# Designing a minibinder against IAA acetyltransferase

The target is IAA acetyltransferase from Bacillales.

Target sequence: MTPDQKTEIIREEKFEIVIVGKRDRDLHELIGRLDEELLERYPADEIFGLDFDSPKADETTFAVAYLGSRPVACGAFRPLEEPYAEIKRFFVERDSRKLGIASRMLAYLERKAAEAGHAVMRLETGEAQPEAVGLYSKFGYEVIPAYGEYAGCESSLCMEKKLNNR

Starting binder: DIETLARLAKYLPPEERRRLLEILEKIEELAARGLAISPEDEKEFVRLIKKLFKKIKDPFEKNEVFNAFQRVMKEEKKRRESQ

Here is the predicted structure of the unmutated complex.
């Protein structure tokens, strides 16, 4: 091993989160993999997606995370009634987990929602997803009664957090 | 939604495509009478859609199948609960 090799800095892949349009191909590929995982765990009528053809999709902010040129995660938020927003379509590629990507994406979405004027972030997740529940709890989310379309869905766990970036 | 699933059923092998199309016709026929399909037909519908979903490579068509399937299942659940 030469001295030059010992002083070389191993170049890490650049990590970047980008706001994307609702028709972004990388977004749709990631959402397809999310939906494959959800179909393995839940009955189809207990999975709550996003209709890209609805007016609500036009109000939704979508983001994709990259390691170099490789898309590795996605997430979105949409407005609810004031002062609420809701996280949707949150997913990290299976082979890219445990790298802190989920935490970075969540912090990014919270910051963007606060910048958009939302005071409270809400989400729904499945009770059979303990890593997701753990992440949200670590970020200060608390369990709340099921709301909106999730009311009456026993596999759904709803949570919320007050955003402090006003 | 039925029409979307029928169009994209082309990605299934012929026998399973025919079975899916038959179930879609049953859904329409029974829905006109306010009725849901049988639990047996529902299980087969779900199985066929999961297979279709995995065979589709185009992410936009994959999302179309997923959304159409969810809307159909939501309406089927409403009809079943109204009986």
């Amino acid at each position: 091993m030469t001295p030059d090799q010992k002083t070389e800095i191993i170049r890490e892949e650049k990590f970047e989160i980008v706001i994307v349009g609702k028709r972004d191909r990388d977004l749709h590929e990631l959402i397809g993999r999310l939906d494959e995982e959800l179909l393995e765990r839940y009955p189809a009528d207990e999975i709550f997606g996003l209709d890209f053809d609805s007016p609500k999709a036009d109000e939704t902010t979508f983001a994709v995370a990259y390691l170099g040129s490789r898309p590795v995660a996605c997430g979105a938020f949409r407005p609810l009634e004031e002062p609420y927003a809701e996280i949707k379509r949150f997913f990290v590629e299976r082979d890219s987990r445990k790298l802190g990507i989920a935490s970075r994406m969540l912090a990014y979405l919270e910051r963007k929602a606060a910048e958009a004027g939302h005071a409270v972030m809400r989400l729904e997740t499945g009770e059979a997803q303990p890593e997701a529940v753990g992440l949200y709890s670590k970020f200060g989310y608390e369990v709340i009664p099921a709301y909106g379309e999730y009311a009456g869905c026993e596999s759904s766990l709803c949570m919320e957090k007050k955003l402090n970036n006003r | 939604d039925i029409e979307t699933l029928a169009r994209l059923a082309k990605y299934l092998p012929p026998e399973e495509r025919r079975r899916l199309l038959e179930i879609l016709e049953k859904i329409e026929e029974l829905a006109a009478r306010g009725l849901a399909i049988s639990p047996e037909d529902e299980k087969e519908f779900v199985r066929l859609i999961k297979k279709l979903f995995k065979k589709i490579k185009d992410p936009f068509e994959k999302n179309e199948v997923f959304n159409a399937f969810q809307r159909v299942m939501k309406e089927e659940k409403k009809r079943r609960e109204s009986q």

All structures and binding outcomes here are computed rather than measured.

## 1. Positions 63 and 73

The first candidate puts threonine in place of the binder's Asn63 and alanine in place of Met73. Asn63 grazes target His28, Ile31, Asp35 and Phe52, while Met73 brushes target Ala44.

With the starting binder as the baseline, predicted affinity stays about level, so neither change is kept. Thr63 hydrogen-bonds to target His28 and rests against Ile31 and Phe52. Losses elsewhere, including binder Lys54's salt bridge to target Glu40, may offset that gain.

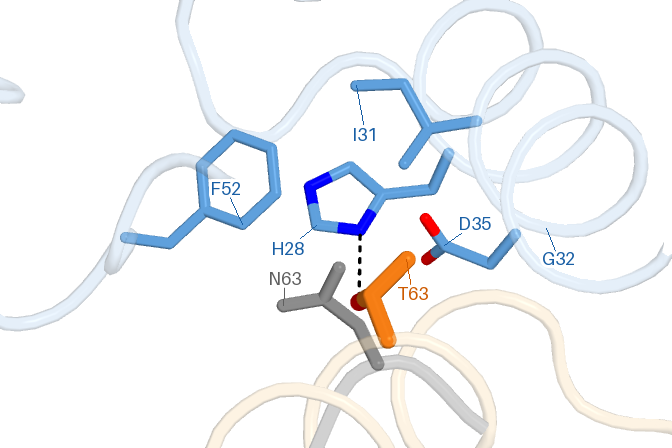
Threonine (orange) in place of Asn63 (gray), with target His28, Ile31, Asp35 and Phe52 (blue). In every panel, a dashed line is a polar contact in that particular model; a bond that most other predictions lack is treated as absent in the text.

## 2. Positions 50 and 60

Next come leucine in place of Lys50, which hydrogen-bonds to the backbone of target Leu39, and aspartate in place of Phe60, which lies against target Arg23, Arg25 and His28.

This variant is predicted to engage the target far less strongly than the starting binder. No reliable bound arrangement emerges, so losing the ring or the hydrogen bond is only a plausible explanation.

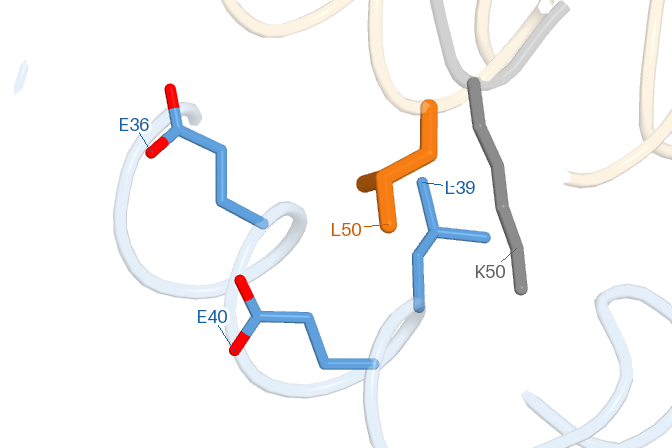
Leucine in place of Lys50, with target Glu36, Leu39 and Glu40.

## 3. Positions 63 and 70

This candidate pairs threonine in place of the lightly engaged Asn63 with isoleucine in place of Gln70, which hydrogen-bonds to the target backbone at Ala44 and Ile47.

With both changes, binding would probably improve, and this becomes the current lead. Thr63 again hydrogen-bonds to target His28, Ile70 sits against target Ala44 and Ile47, and binder Asn67 gains a hydrogen bond to the backbone of target Leu50. Isoleucine may suit that nonpolar patch, though neither change is tested alone.

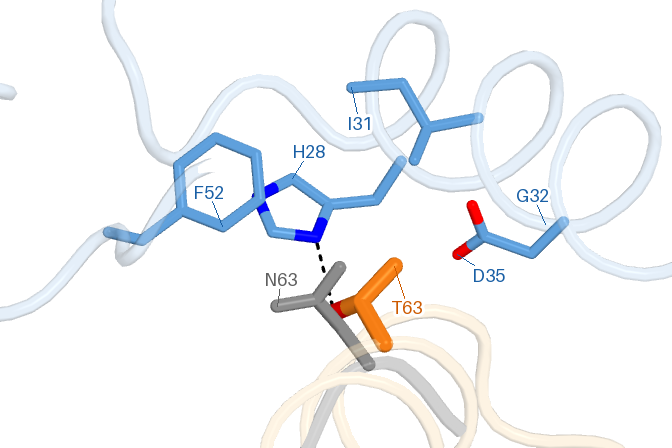
Threonine in place of Asn63, with target His28, Ile31 and Phe52.

## 4. Positions 66 and 77

Here valine goes in place of Phe66, which contacts target Asp35, Leu39 and Ile47, and arginine in place of Lys77, which forms a salt bridge with target Asp45.

Relative to the current lead, the pair raises predicted affinity, and both changes carry forward. Val66 contacts only target Asp35, while Arg77 pairs with target Glu46. A smaller side chain may let the helix settle more comfortably, and arginine's reach may favor the new salt bridge.

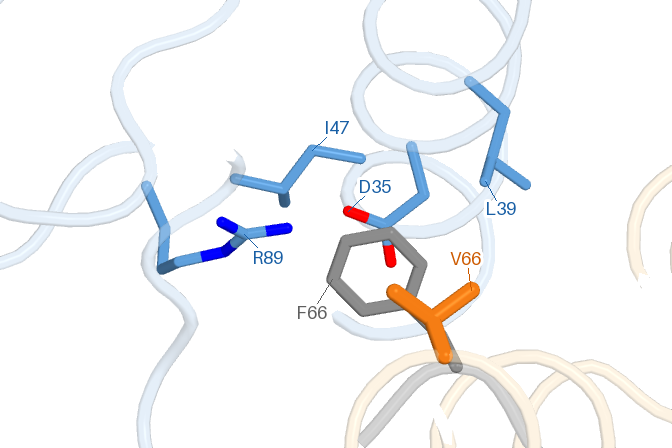
Valine in place of Phe66, with target Asp35, Leu39 and Ile47.

## 5. Positions 28 and 54

The binder now gets alanine in place of Glu28 and arginine in place of Lys54. Neither original residue holds a lasting target contact in the current lead.

The variant is predicted to engage the target about as strongly as the lead, which stays unchanged. The new side chains make no consistent contact either, which probably explains the tie.

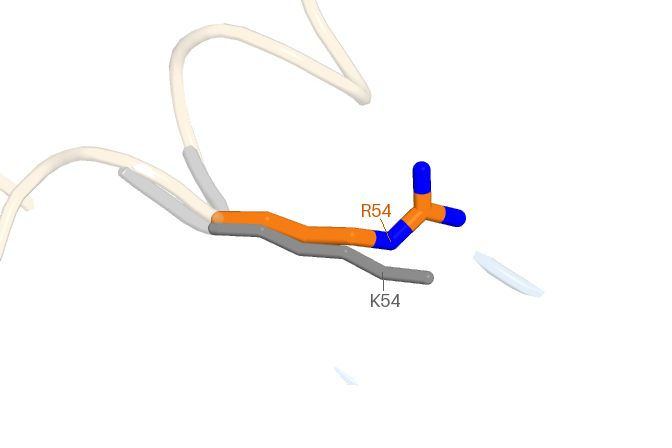
Arginine in place of Lys54, with no target residue near enough to draw.

## 6. Positions 54 and 66

Arginine in place of the unengaged Lys54 now accompanies phenylalanine in place of Val66, which rests on target Asp35.

If these changes were made, binding would probably be compromised, so the lead stands. Arg54 just skims target Glu36, and Phe66 recovers its contacts with target Leu39 and Ile47. Since Arg54 looks harmless in candidate 5, the bulky ring is the likelier cause. Touching more of the target need not mean fitting it better.

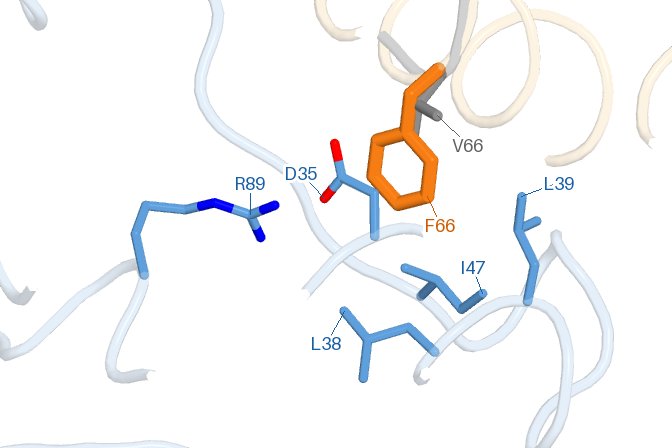
Phenylalanine in place of Val66, with target Asp35, Leu39 and Ile47.

## 7. Positions 10 and 77

This candidate has histidine in place of Lys10, which has no regular target partner, and lysine in place of Arg77, the partner of target Glu46.

Against the current lead, the pair lowers predicted affinity and is dropped. His10 stays unengaged, Lys77 pairs with target Asp45, and binder Val46 and Lys50 lose their contacts with target Tyr42. That suggests the bridge to Glu46 helps position this end of the interface.

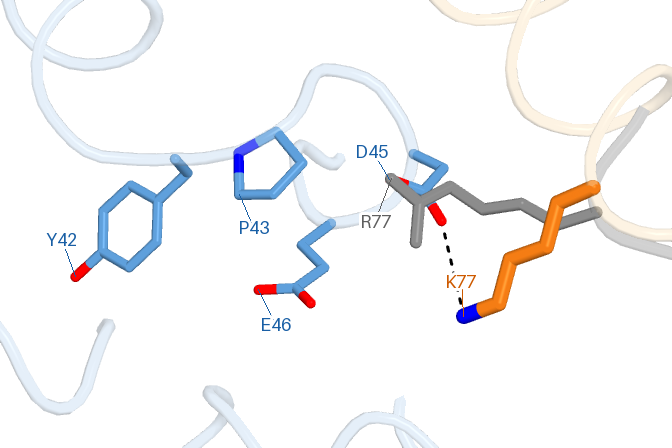
Lysine in place of Arg77, with target Tyr42, Asp45 and Glu46.

## 8. Positions 60 and 77

The changes are glycine in place of Phe60, which covers target Arg23, Asp24, Arg25 and His28, and isoleucine in place of Arg77, which bridges to target Glu46.

This variant is expected to bind far less strongly than the current lead and is set aside. Its placement on the target is uncertain. Glycine removes the ring and tends to loosen helices, while isoleucine cannot form a salt bridge, so either could be responsible.

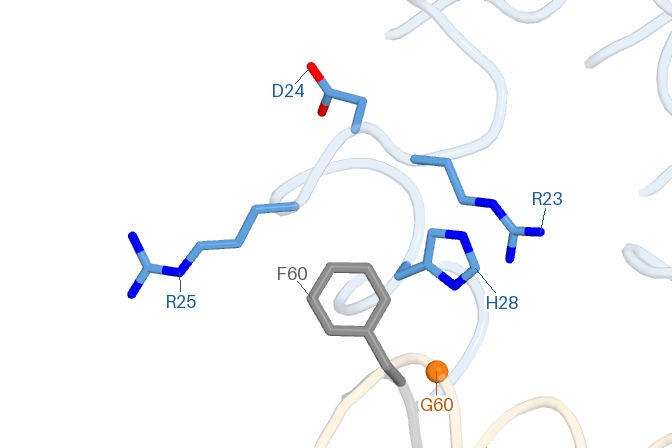
Glycine in place of Phe60, with target Arg23, Asp24, Arg25 and His28.

## 9. Positions 73 and 77

Alanine goes in place of Met73, which only brushes target Tyr42, and lysine in place of Arg77, which pairs with target Glu46.

Binding would probably be badly compromised, so the lead is retained. The binder shifts, bringing Ala73 against target Phe48 and leaving Lys77 grazing target Gly49. Binder Val46 and Phe69 both leave target Tyr42. Losing the salt bridge and methionine's bulk together may let the helix slide.

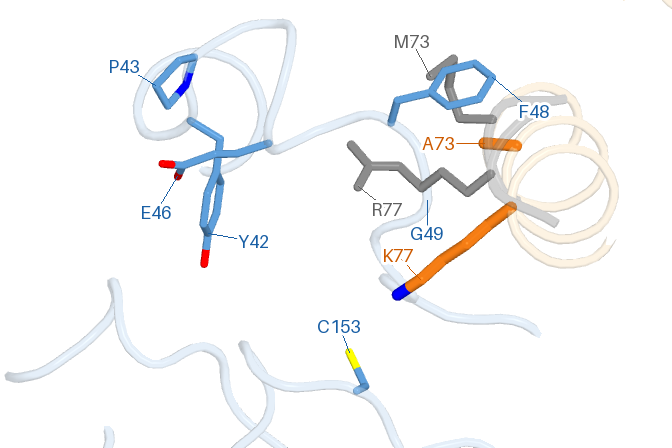
Lysine in place of Arg77 and alanine in place of Met73, with target Tyr42, Glu46, Phe48 and Gly49.

## 10. Positions 60 and 69

This candidate puts asparagine in place of Phe60, which lies along target Arg23 to Arg25 and His28, and methionine in place of Phe69, which contacts target Leu39 and Tyr42.

With the current lead as the baseline, predicted affinity falls sharply, and neither change is kept. There is no dependable bound structure to interpret, but removing rings from two separate patches plausibly costs much of the buried surface.

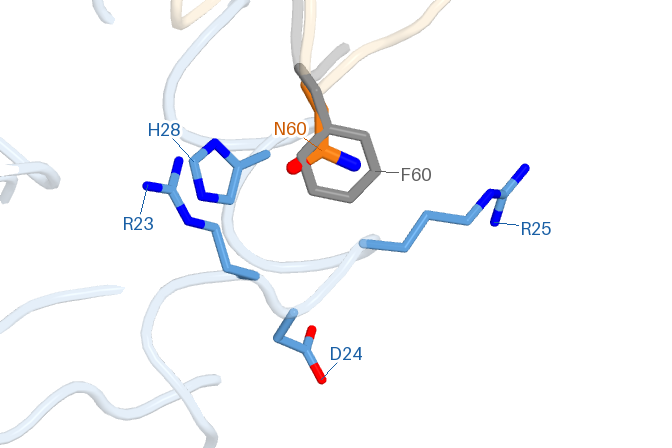
Asparagine in place of Phe60, with target Arg23, Asp24, Arg25 and His28.

## 11. Positions 66 and 77

Lysine goes in place of both Val66, which touches target Asp35, and Arg77, which bridges to target Glu46.

The variant is modelled as engaging the target much less strongly than the current lead and is discarded. Lys66 forms a salt bridge with target Asp35 but also sits near the positively charged target Arg89. The binder moves, and Lys77 finds no stable partner. Repulsion may cancel the new bridge's benefit, compounding the loss at Glu46.

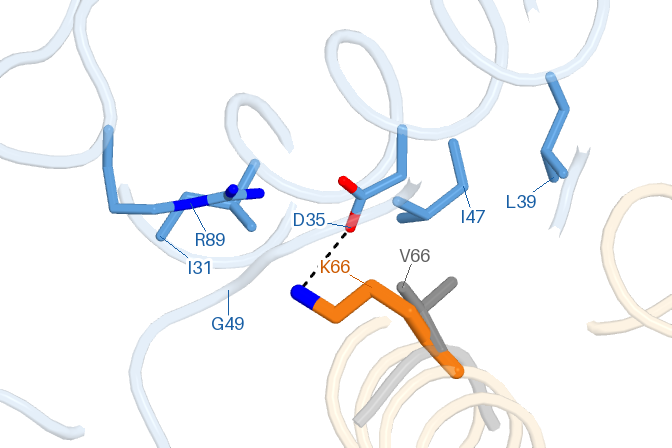
Lysine in place of Val66, with target Asp35, Leu39, Ile47 and Arg89.

## 12. Positions 46 and 58

Here the binder takes serine in place of Val46, which leans on target Tyr42, and lysine in place of Asp58, a loop residue skimming target Arg25.

Binding would probably suffer greatly, so the lead stays. Neither new residue holds a target contact. Binder Lys50 and Phe69 also lose target Tyr42, and Arg77 loses its salt bridge. Valine's nonpolar surface may support that whole cluster, although a lysine near target Arg25 could also be unfavorable.

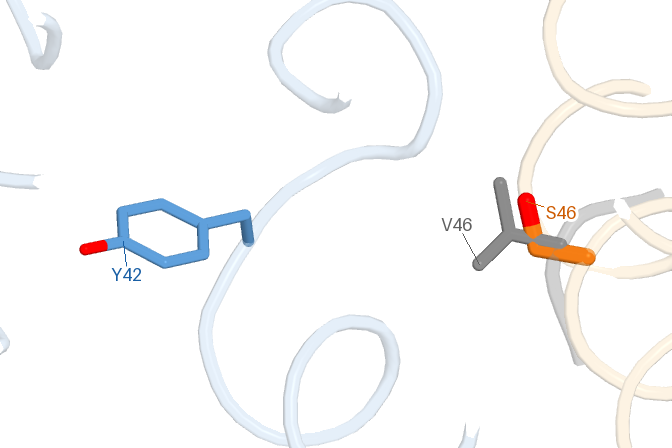
Serine in place of Val46, with target Tyr42.

## 13. Positions 58 and 69

Next are tryptophan in place of Asp58, at the fringe of target Arg25, and leucine in place of Phe69, which sits against target Leu39 and Tyr42.

Compared with the current lead, the pair greatly lowers predicted affinity and is rejected. Trp58 lies against target Arg25, Leu69 contacts target Ala44, and binder Val46 and Lys50 let go of target Tyr42. Disruption around that tyrosine seems the likely cost, though tryptophan may contribute.

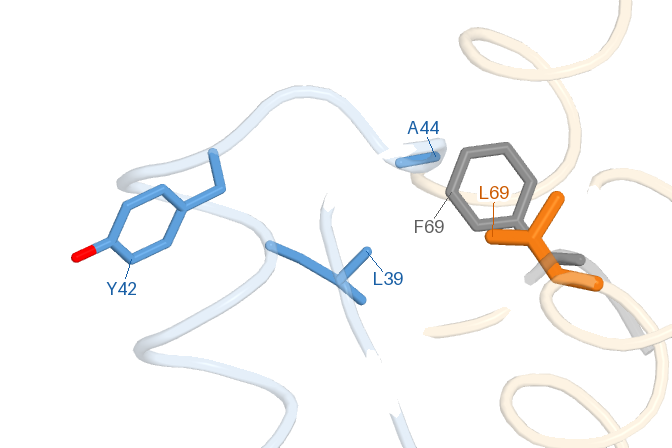
Leucine in place of Phe69, with target Leu39, Tyr42 and Ala44.

## 14. Positions 60 and 67

Leucine goes in place of both Phe60, which spans target Arg23 to Arg25 and His28, and Asn67, which hydrogen-bonds to the backbone of target Leu50.

This variant is predicted to bind less strongly than the current lead and is not kept. Leu60 reaches only target His28, while Leu67 rests against target Gly49 and Leu50 without the hydrogen bond. Leucine may only partly replace the broad ring at one site and the polar amide at the other.

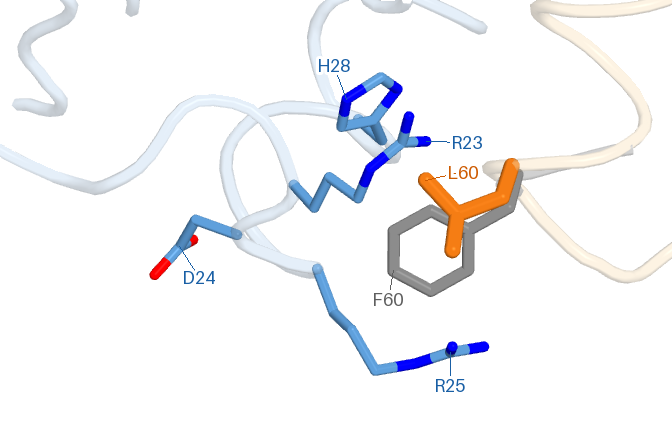
Leucine in place of Phe60, with target Arg23, Asp24, Arg25 and His28.

## 15. Positions 36 and 66

This candidate has proline in place of Ala36, a binder loop residue without lasting target contact, and phenylalanine in place of Val66, beside target Asp35.

Binding would probably be weakened, so the lead is unchanged. Pro36 remains unengaged, and Phe66 again contacts target Asp35, Leu39 and Ile47. Proline could strain the loop, but the agreement with candidate 6 points to phenylalanine, even though its contacts show no obvious penalty.

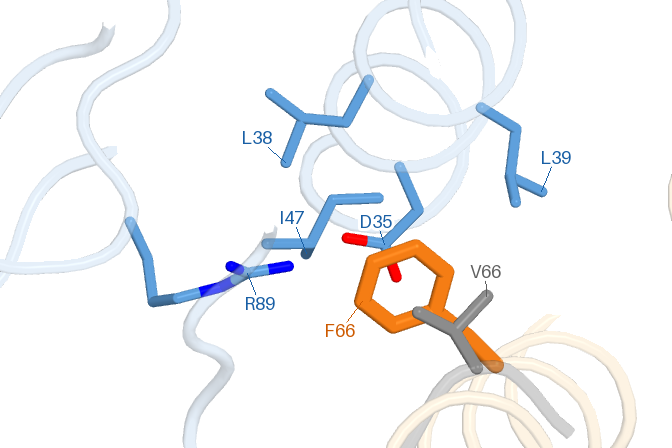
Phenylalanine in place of Val66, with target Asp35, Leu38, Leu39 and Ile47.

## 16. Positions 60 and 73

Tryptophan goes in place of Phe60, which covers target Arg23 to Arg25 and His28, and isoleucine in place of Met73, which grazes target Tyr42.

With the current lead as the baseline, predicted affinity drops steeply, and both changes are dropped. The binder cannot be placed reliably, so contacts offer no explanation. Tryptophan may be too large for the site, or the branched isoleucine may sit poorly in the helix.

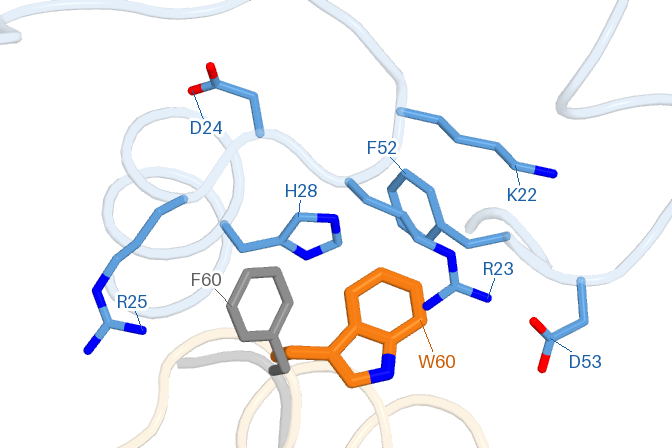
Tryptophan in place of Phe60, with target Arg23, Asp24, Arg25, His28 and Phe52.

## What the predictions favor

The best design is candidate 4, which carries Thr63, Val66, Ile70 and Arg77. It is predicted to bind far better than the starting binder, with a confidently modelled interface.

Final sequence: DIETLARLAKYLPPEERRRLLEILEKIEELAARGLAISPEDEKEFVRLIKKLFKKIKDPFEKTEVVNAFIRVMKEERKRRESQ

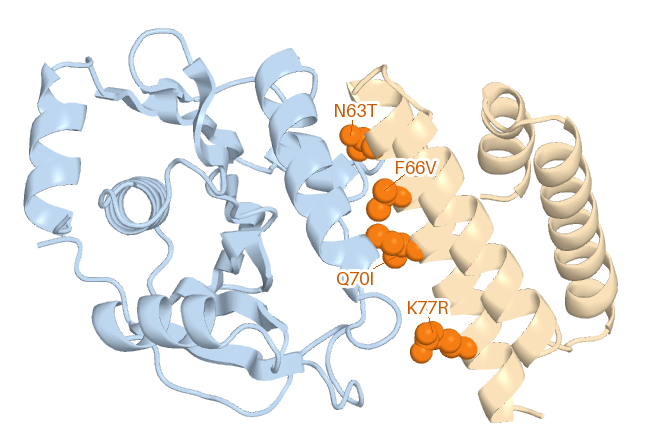
The final complex, with the target pale blue, the binder pale orange and side chains that differ from the start as orange spheres.

The binder's third and fourth helices carry the interface. Because changes come in pairs, preferences at single positions remain inferences.

Around target His28, the predictions favor phenylalanine at binder position 60, alongside Pro59 and a small hydrogen-bonding threonine at 63. In the middle, they favor compact valine at 66 against target Asp35, asparagine at 67 for the backbone of target Leu50, and nonpolar isoleucine at 70 against target Ile47. Binder Phe53, never varied, lies along the target helix from Gly32 to Leu39.

At the other end, they favor surrounding target Tyr42 with the binder's nonpolar Val46, aromatic Phe69 and backbone-binding Lys50, while Arg77 pairs with target Glu46.

The predictions argue against replacing binder Phe60 or Phe69, making position 46 polar, putting phenylalanine or lysine at 66, or treating lysine as equivalent to arginine at 77.